Shaping a nanobody against the RelE toxin

How does a binder grip a surface where oily side chains lie among charged ones? That is the problem at this site on the addiction module toxin RelE, where a strand and neighbouring helices mix leucines, an isoleucine and tyrosines with lysines and a glutamate. Covering hydrocarbon is generally favorable, but a polar group that loses its water needs a new partner. None of these binders has been made or tested, so all structures and binding effects are predictions.

Target sequence: MAYKINYKKSVTKDLNKIDKKQCKRLLNKIEKELSLFPEKGKELVGNFKGLFSYRSGDYRVIYSILADNNILILRVVHRKEVYK

Starting nanobody (VHH): QLQLVESGGGLVQAGGSLRLSCTASGFFLTMGWFRQGPGKEREFVASIGIGTGSTNYADSVKGRFTISRDNAKNTLYLQMNSLKSEDTAVYYCAAALTFRRGERLPPSEVAYWGKGTRVTVSS

The two are predicted to dock like this:
């Protein structure tokens, strides 16, 4: 069964900074891969325990897996950003 | 501020065609069209996943209506062919911050509605 994908409203700002063609590719991967296999992401450790990171090209999608087969996307960031 | 602006409504003869447009000011995961006929509840027409372009249609419009999106213009379209009098309604653009694989956009998950554009199909 596929997961329902949700994103925080603030993620619209993250996505608006991305070229529209790359944004479509990112959303395509979220819909195809993350909705079916959310465990493919890397579970984060330490202060970010409980969150997951999924890489798509130059970008990293930060998300949590919630009850009732829901995923909440919290951030989309350039993968070279060193601050979390 | 995220906004949806519909256009393209009007009066058309039965059997005719019309194309609705909806311009969005932001990125969503799912967009769609709903309609409300006289004295009826708002009903689902079509939805599209923004990433993959996967579509869902109400049974009453399958084969006659086509939902599509121009990502470059951030514009959602509904091509309506073989129009019937029962298609008379106010058509609403809808956008959601959710995506459900293989499922219609539920009205409860719509985050933003357009103001609507009126379509009248005369016999």
């Amino acid at each position: 069964m596929a997961y329902k994908i949700n994103y925080k409203k603030s993620v619209t700002k993250d996505l608006n900074k991305i070229d529209k063609k790359q944004c479509k590719r990112l959303l395509n991967k979220i819909e195809k891969e993350l909705s079916l296999f959310p465990e493919k992401g890397k579970e984060l450790v330490g202060n970010f325990k409980g969150l997951f990171s999924y890489r798509s090209g130059d970008y990293r999608v930060i998300y949590s897996i919630l009850a009732d087969n829901n995923i909440l996307i919290l951030r989309v960031v350039h993968r070279k950003e060193v601050y979390k | 501020q995220l906004q949806l602006v519909e256009s393209g409504g009007g009066l058309v003869q039965a059997g005719g065609s019309l194309r609705l447009s909806c311009t969005a000011s932001g990125f969503f995961l799912t967009m769609g069209w709903f309609r409300q006929g006289p004295g009826k509840e708002r009903e689902f027409v079509a939805s599209i996943g923004i990433g993959t372009g996967s579509t869902n249609y109400a049974d009453s419009v399958k084969g006659r209506f086509t939902i599509s999106r121009d990502n470059a213009k951030n514009t959602l379209y509904l091509q309506m062919n073989s129009l019937k009098s029962e298609d008379t309604a106010v058509y609403y653009c809808a956008a959601a911050l959710t995506f459900r694989r293989g499922e219609r956009l539920p009205p409860s998950e719509v985050a933003y509605w357009g103001k609507g554009t009126r379509v009248t199909v005369s016999s």

Numbering is sequential along each chain and follows no antibody scheme. Every swap is in the binder, and each variant is built from the running best, at first the starting nanobody, and compared with it.

1. Binder Phe28 hydrogen-bonds through its backbone to target Tyr7, while binder Arg101 rests against target Ala2 and Leu36 and bonds to the backbone of Glu31. What does Phe28→Arg + Arg101→Phe do? The variant is predicted to bind far more weakly and is dropped. The model finds no reliable placement for it, so there are no new contacts to read, and neither swap can be blamed alone.

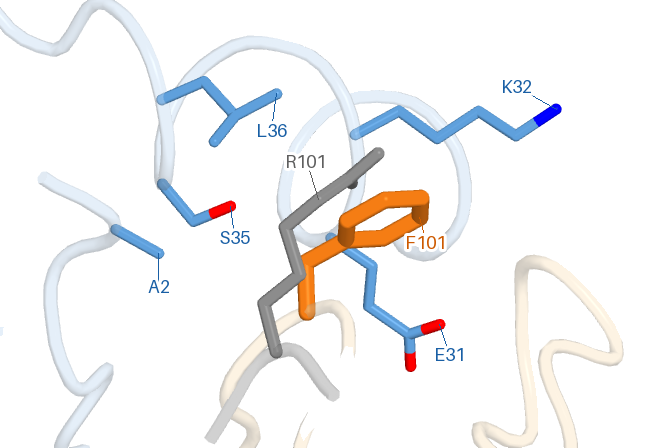
Arg101→Phe near target Ala2, Glu31 and Leu36, with the old side chain gray, the new one orange and the target's residues blue. In every panel, a dashed line is a polar contact in that particular model; the discussion ignores those that don't recur across predictions.

2. Binder Phe99 pairs backbone to backbone with target Ile5 and lies against Ile5 and Glu31. With Arg101 still at target Ala2, Leu36 and Glu31, how does Phe99→Tyr + Arg101→Met fare? It outperforms the start in silico and becomes the running best. Tyr99 keeps the phenylalanine's contacts, and Met101 still covers Ala2 and Leu36 but gives up the hydrogen bond. A flexible, uncharged chain plausibly suits that nonpolar patch, though this pair alone cannot divide the credit.

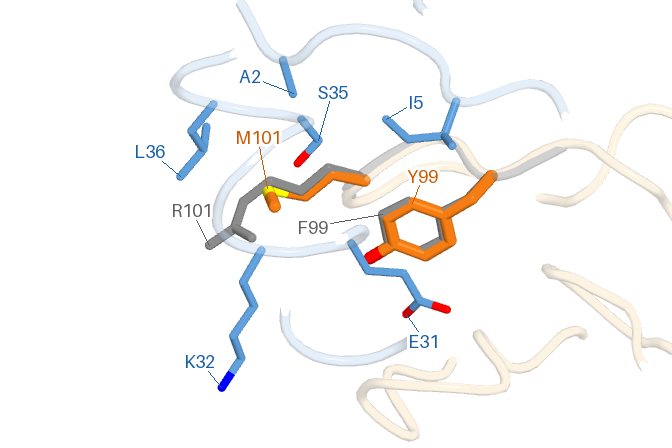
Phe99→Tyr + Arg101→Met beside target Ala2, Ile5, Glu31 and Leu36.

3. What follows from Gly26→Leu + Ile50→Thr, when Gly26 only grazes target Asn16, and Ile50 leans on target Leu27 and bonds through its backbone to Glu31? The modelled interface deteriorates, and the swaps are not kept. Leu26 now presses against Asn16, but Thr50 merely brushes target Tyr7 and the nanobody shifts. New contacts form with target Thr12 and Asn16, while binder Phe27 loses its packing against target Asn16 and Cys23, and binder Leu29 leaves target Ile5. The lost nonpolar contact may outweigh the gains.

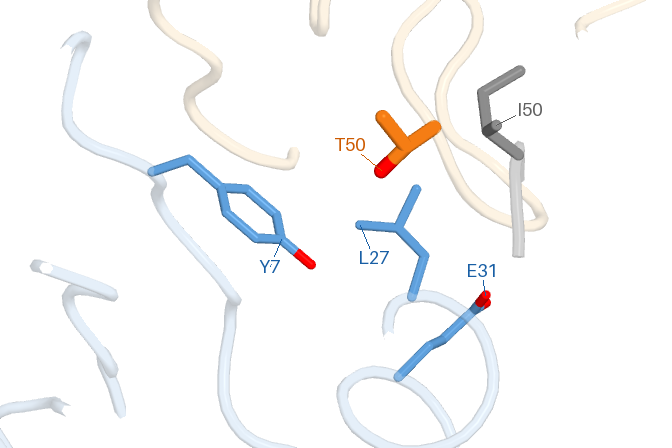
Ile50→Thr with target Tyr7, Leu27 and Glu31.

4. Binder Thr98 sits against target Asn6, and binder Met101 against target Ala2 and Leu36. What is the effect of Thr98→Arg + Met101→Arg? This is a much poorer predicted binder than the running best, with no dependable pose. Adding positive charges near a lysine-rich surface may be costly, but the two effects are entangled here.

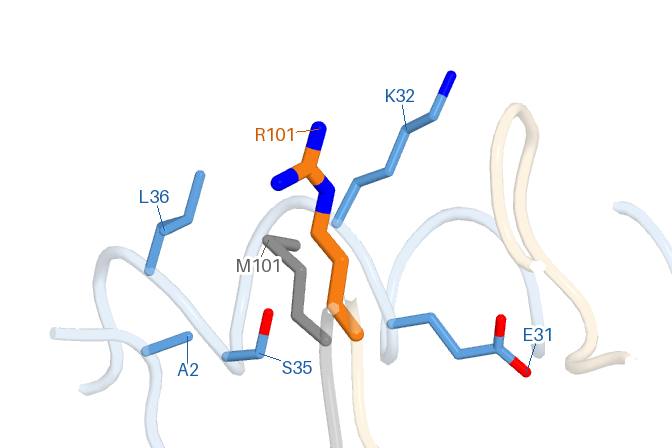
Met101→Arg overlaid on the earlier design's pose, near target Ala2, Glu31 and Leu36.

5. And what of Met101→Arg alone, at that same contact with target Ala2 and Leu36? It underperforms badly in silico and cannot be placed with confidence, so Met101 stays. This variant isolates the position: with Tyr99 present, methionine is strongly favored, perhaps because a charge is awkward beside nonpolar side chains. The start does accommodate Arg101 alongside Phe99, so the penalty seems to depend on context.

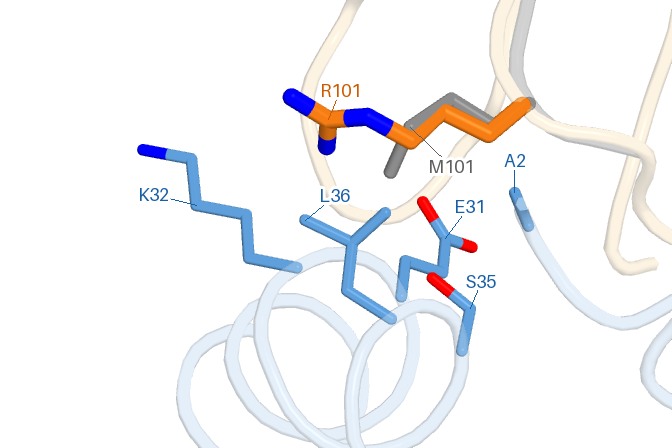
Met101→Arg among target Ala2, Glu31, Ser35 and Leu36.

6. Binder Tyr99 pairs with the backbone of target Ile5 and touches Ile5 and Glu31, while binder Arg100 lies against target Lys4, a like charge. How does the interface respond to Tyr99→Asn + Arg100→Gly? The pair is predicted to weaken binding greatly, leaving no trustworthy pose. Any relief from charge repulsion may be outweighed by losing the aromatic ring and making the loop more flexible.

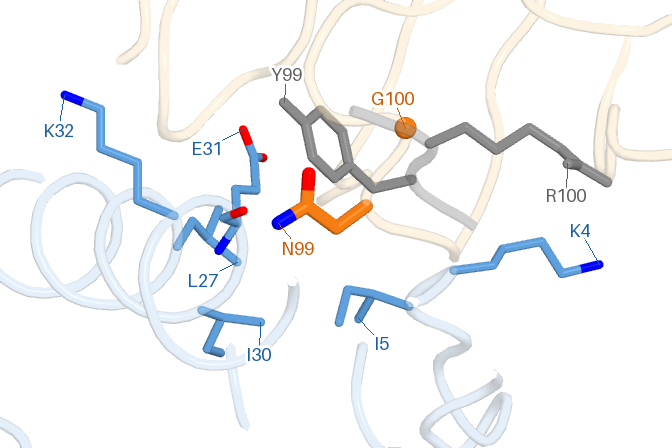
Tyr99→Asn + Arg100→Gly overlaid on the earlier design's pose, with target Lys4, Ile5 and Glu31.

7. What happens with Gly51→Asn + Met101→Gln, given that the Gly51 backbone bonds to target Lys24 and Glu31, and Met101 covers target Ala2 and Leu36? The variant falls far behind the running best as a predicted binder, and its position on the target is uncertain. A side chain at 51 could crowd the target helix, and glutamine could be too polar for the patch that methionine covers.

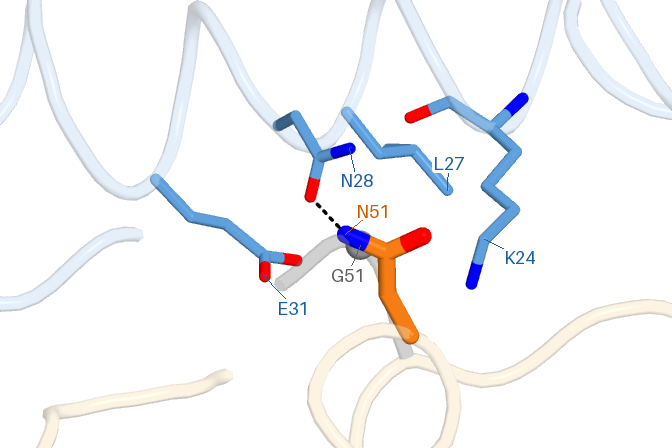
Gly51→Asn beside target Lys24, Leu27, Asn28 and Glu31.

8. Binder Leu97 pairs its backbone with that of target Tyr7 and nestles against Tyr7 and Lys9. Where does Leu97→Asn + Met101→Gly lead, changing both this contact and the one with target Ala2 and Leu36? Predicted binding is far weaker, and no convincing complex emerges. Both swaps remove hydrophobic surface, which probably leaves the paired backbones with less support on either side.

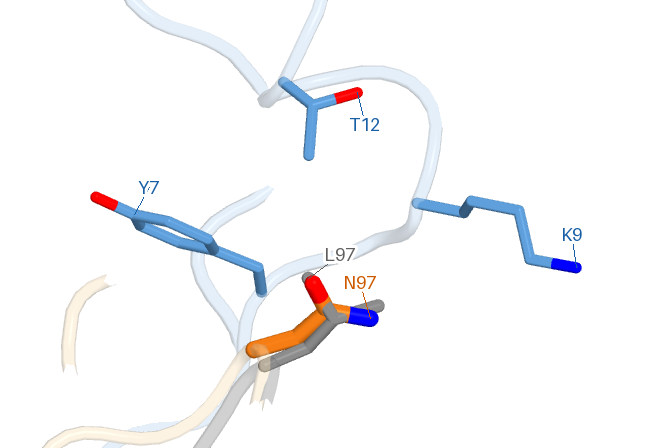
Leu97→Asn overlaid on the earlier design's pose, with target Tyr7, Lys9 and Thr12.

9. How does Tyr99→Asn + Arg100→Thr compare, replacing the ring that lies on target Ile5 and Glu31 and the arginine beside target Lys4? It underperforms the running best by a wide margin in silico, with no settled pose. Since Asn99 fares poorly with either threonine or glycine next to it, the missing ring is a reasonable suspect. Both variants also lose Arg100, however, so the case stays open.

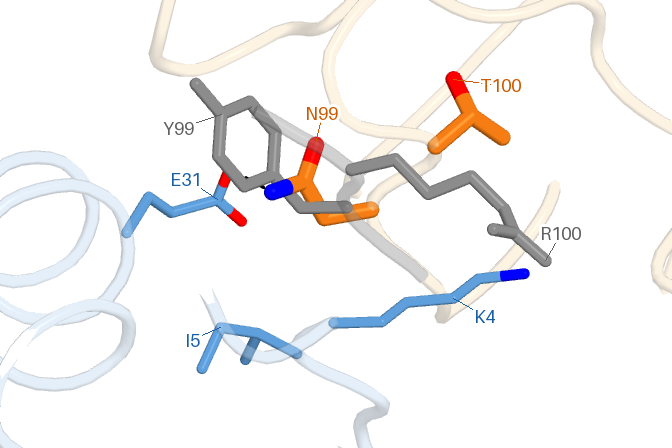
Tyr99→Asn + Arg100→Thr near target Lys4, Ile5 and Glu31.

10. Binder Thr52 fits against target Asn28, Glu31 and Lys32, bonding to Glu31 through both backbone and side chain. What comes of Thr52→Asp + Leu97→Phe, which also alters the contact with target Tyr7 and Lys9? The modelled interface deteriorates sharply, and no reliable contacts can be read. Aspartate would put a negative charge beside Glu31, and phenylalanine may be too bulky for the leucine's place; either could be responsible.

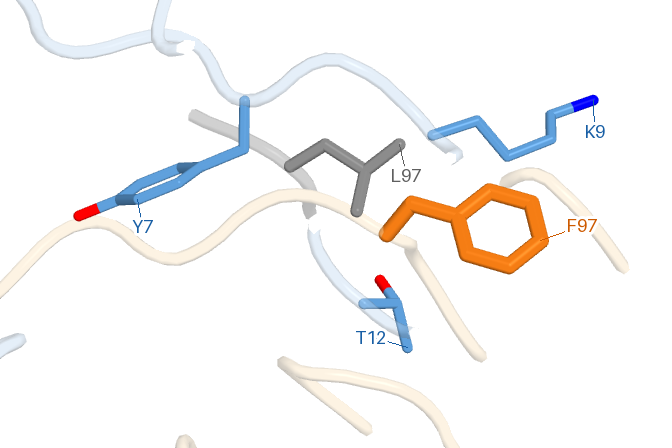
Leu97→Phe beside target Tyr7, Lys9 and Thr12.

11. What does Thr98→Leu do on its own, where the threonine rests on target Asn6? The variant is predicted to bind much more weakly and has no well-defined pose, so Thr98 remains. Threonine is small, polar and branched close to the backbone, which favors an extended strand, and leucine may serve that role poorly. The arginine result in variant 4 is consistent with this reading.

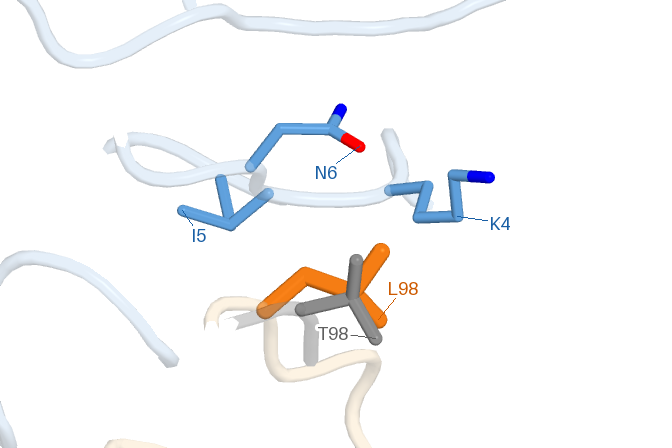
Thr98→Leu overlaid on the earlier design's pose, along target Lys4, Ile5 and Asn6.

12. Binder Phe27 spreads over target Leu15, Asn16 and Cys23, and binder Arg100 adjoins target Lys4. Which way does Phe27→Asn + Arg100→Tyr move the prediction? It gives a far poorer predicted binder, one the model cannot seat reliably. A small amide is unlikely to cover what the phenyl ring covers, though the tyrosine may contribute too.

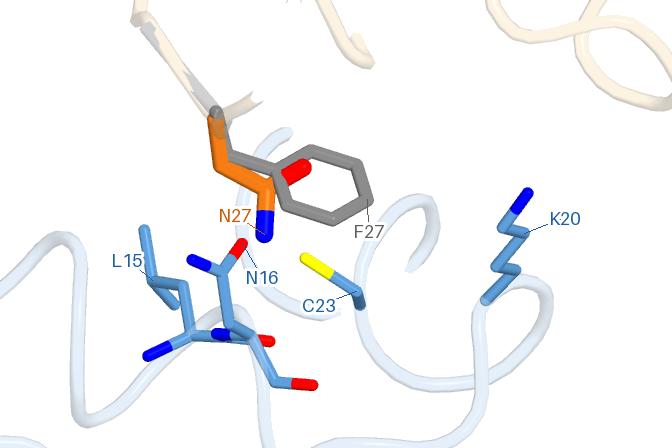
Phe27→Asn overlaid on the earlier design's pose, near target Leu15, Asn16 and Cys23.

13. Binder Gly49 makes only glancing contact with target Glu31, so what does Gly49→Ser change? The variant is predicted to bind more tightly and becomes the running best. Ser49 hydrogen-bonds to Glu31, while the backbone of binder Ile50 switches partners from target Glu31 to Lys24. The gain belongs to this single swap, probably because a small hydroxyl can reach the carboxylate without crowding its neighbours.

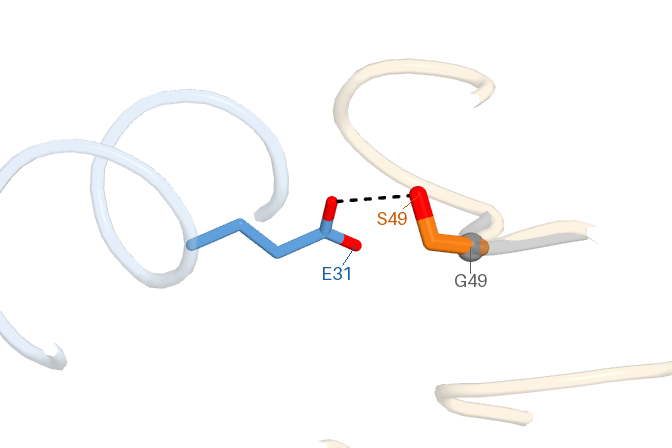
Gly49→Ser next to target Glu31.

14. How does Gly51→Leu + Thr52→Ser fare, where the Gly51 backbone bonds to target Lys24 and Glu31, and Thr52 meets target Asn28, Glu31 and Lys32? It underperforms heavily in silico, without a credible pose. Serine keeps a hydroxyl, so suspicion falls more on leucine. Together with variant 7, this suggests little room for a side chain at 51, although neither variant changes that position alone.

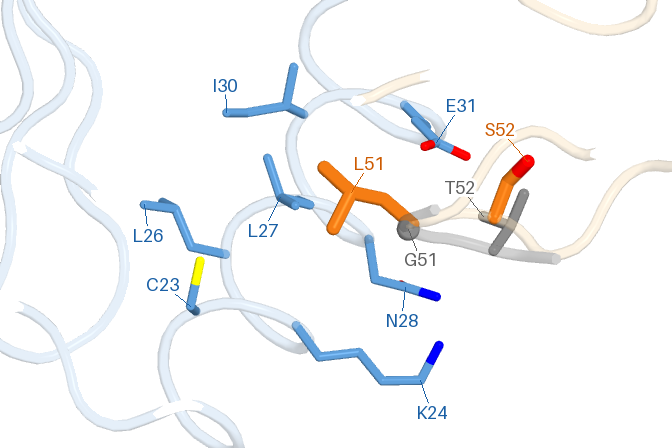
Gly51→Leu + Thr52→Ser overlaid on the earlier design's pose, with target Lys24, Leu27, Asn28 and Glu31.

15. Binder Leu29 touches target Ile5 and Tyr7, and binder Leu97 lies along target Tyr7 and Lys9. What results from Leu29→Trp + Leu97→Met? The swaps are predicted to weaken binding severely, and the placement of the nanobody becomes doubtful. Both new residues are hydrophobic, so shape is the likelier problem, with the large tryptophan ring an obvious candidate.

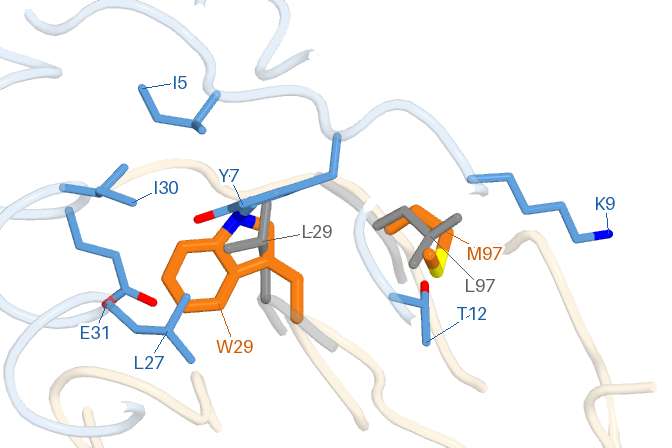
Leu29→Trp + Leu97→Met among target Ile5, Tyr7, Lys9 and Leu27.

16. In the running best, binder Phe28 only skims target Leu27, while binder Leu29 rests on target Ile5 and Tyr7. What does Phe28→Gly + Leu29→Lys bring? The result is a much poorer predicted binder with no clear binding geometry. Lysine would carry a charge into nonpolar surroundings, and glycine may loosen the loop.

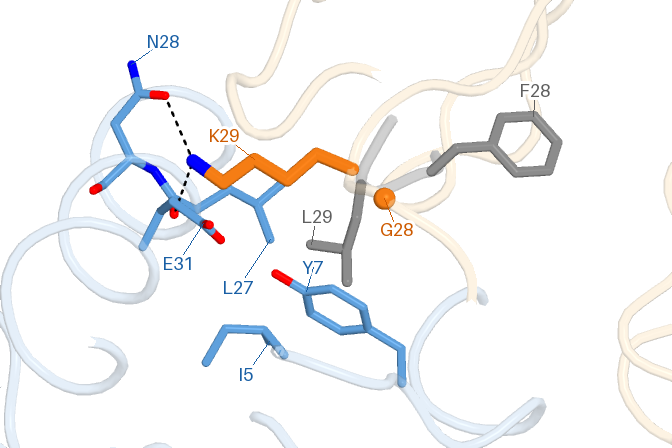
Phe28→Gly + Leu29→Lys near target Ile5, Tyr7 and Leu27.

17. What about Phe28→Ala + Leu29→Ile, changing the same light touch on target Leu27 and the same contact with target Ile5 and Tyr7? The modelled interface improves greatly, and both swaps enter the running best. Ala28 has no consistent contact with the target, while Ile29 lies against Tyr7 and Leu27. Elsewhere, binder Leu97 stops packing against target Tyr7, and binder Tyr112 loses a hydrogen bond to target Lys9. Isoleucine may fit better between strand and helix, but the contacts do not explain so large a gain, and neither swap can claim it alone.

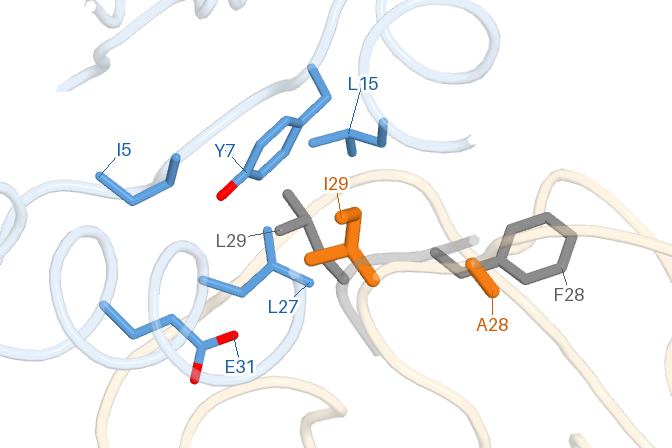
Phe28→Ala + Leu29→Ile near target Ile5, Tyr7, Leu15 and Leu27.

18. With binder Phe27 on target Leu15, Asn16 and Cys23, and binder Thr52 on target Asn28, Glu31 and Lys32, how does Phe27→Thr + Thr52→Glu perform? It is predicted to bind far more weakly and is set aside. Thr27 still touches Leu15 and hydrogen-bonds to Asn16, but no longer reaches Cys23. Glu52 makes only backbone bonds, to Asn28 and Glu31. Binder Ile50 and Gly51 also lose their bonds to target Lys24, as does binder Asn71 to the backbone of target Lys20. The new hydrogen bonds apparently cannot repay these losses.

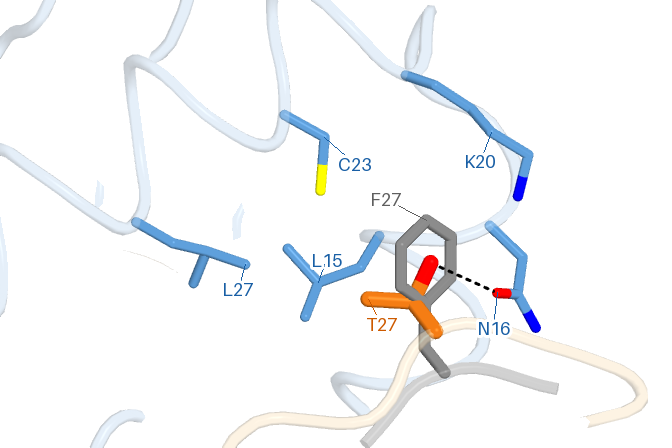
Phe27→Thr beside target Leu15, Asn16 and Cys23.

19. Binder Ala111 has no regular partner on the target, whereas binder Thr52 bonds to target Glu31 and touches Asn28 and Lys32. What is the effect of Thr52→Asp + Ala111→Asn? The variant greatly underperforms in silico, yields no secure pose and is not kept. Every variant with an acid at 52 fares poorly, which points to repulsion from Glu31, though each also carries a second swap.

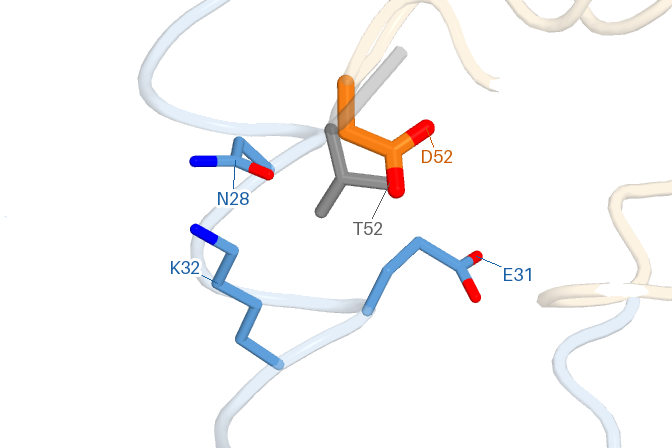
Thr52→Asp with target Asn28, Glu31 and Lys32.

The best design overall is variant 17, which carries Phe28→Ala + Leu29→Ile + Gly49→Ser + Phe99→Tyr + Arg101→Met. It is a far better predicted binder than the start, and its interface is modelled with confidence.

Final sequence: QLQLVESGGGLVQAGGSLRLSCTASGFAITMGWFRQGPGKEREFVASISIGTGSTNYADSVKGRFTISRDNAKNTLYLQMNSLKSEDTAVYYCAAALTYRMGERLPPSEVAYWGKGTRVTVSS

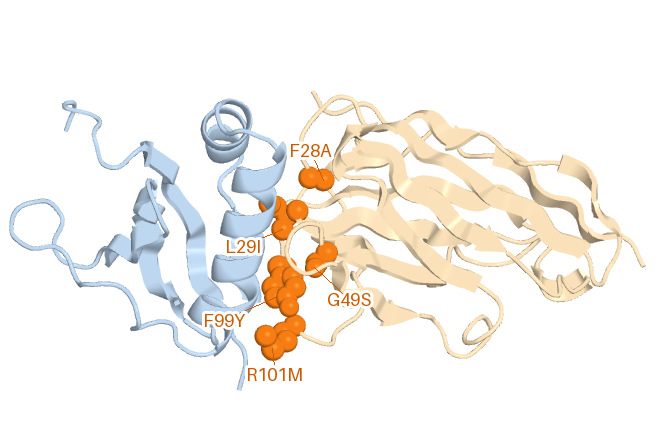
The whole final complex, with the target pale blue, the binder pale orange and the side chains that differ from the start as orange spheres.

Along the target's strand, the predictions favor a binder loop that pairs backbone to backbone, binder Leu97 with target Tyr7 and binder Tyr99 with target Ile5. The better designs keep leucine at 97, threonine at 98 and an aromatic ring at 99, with no separate evidence that tyrosine beats phenylalanine. Methionine is favored at 101, over target Ala2 and Leu36. Binder Glu109 forms a salt bridge with target Lys4, and binder Arg100 stays beside that lysine despite its like charge, though it is never changed alone.

Along the helices, the predictions favor small hydroxyl side chains at binder positions 49 and 52, both bonding to target Glu31, with glycine at 51 and hydrogen bonds from binder Asn71 and Ala72 to target Lys20. Nonpolar cover comes from binder Phe27 over target Leu15 and Cys23, and from binder Ile29 and Ile50 on target Leu27. Alanine is enough at binder position 28 when isoleucine follows it.

The clearest things to avoid in the binder are leucine at 98 and, alongside Tyr99, arginine at 101. Less certainly, because the evidence comes from paired swaps, the predictions disfavor acids at 52, bulk at 51, a charge or large ring at 29, and small polar replacements at 27, 50, 97 and 99.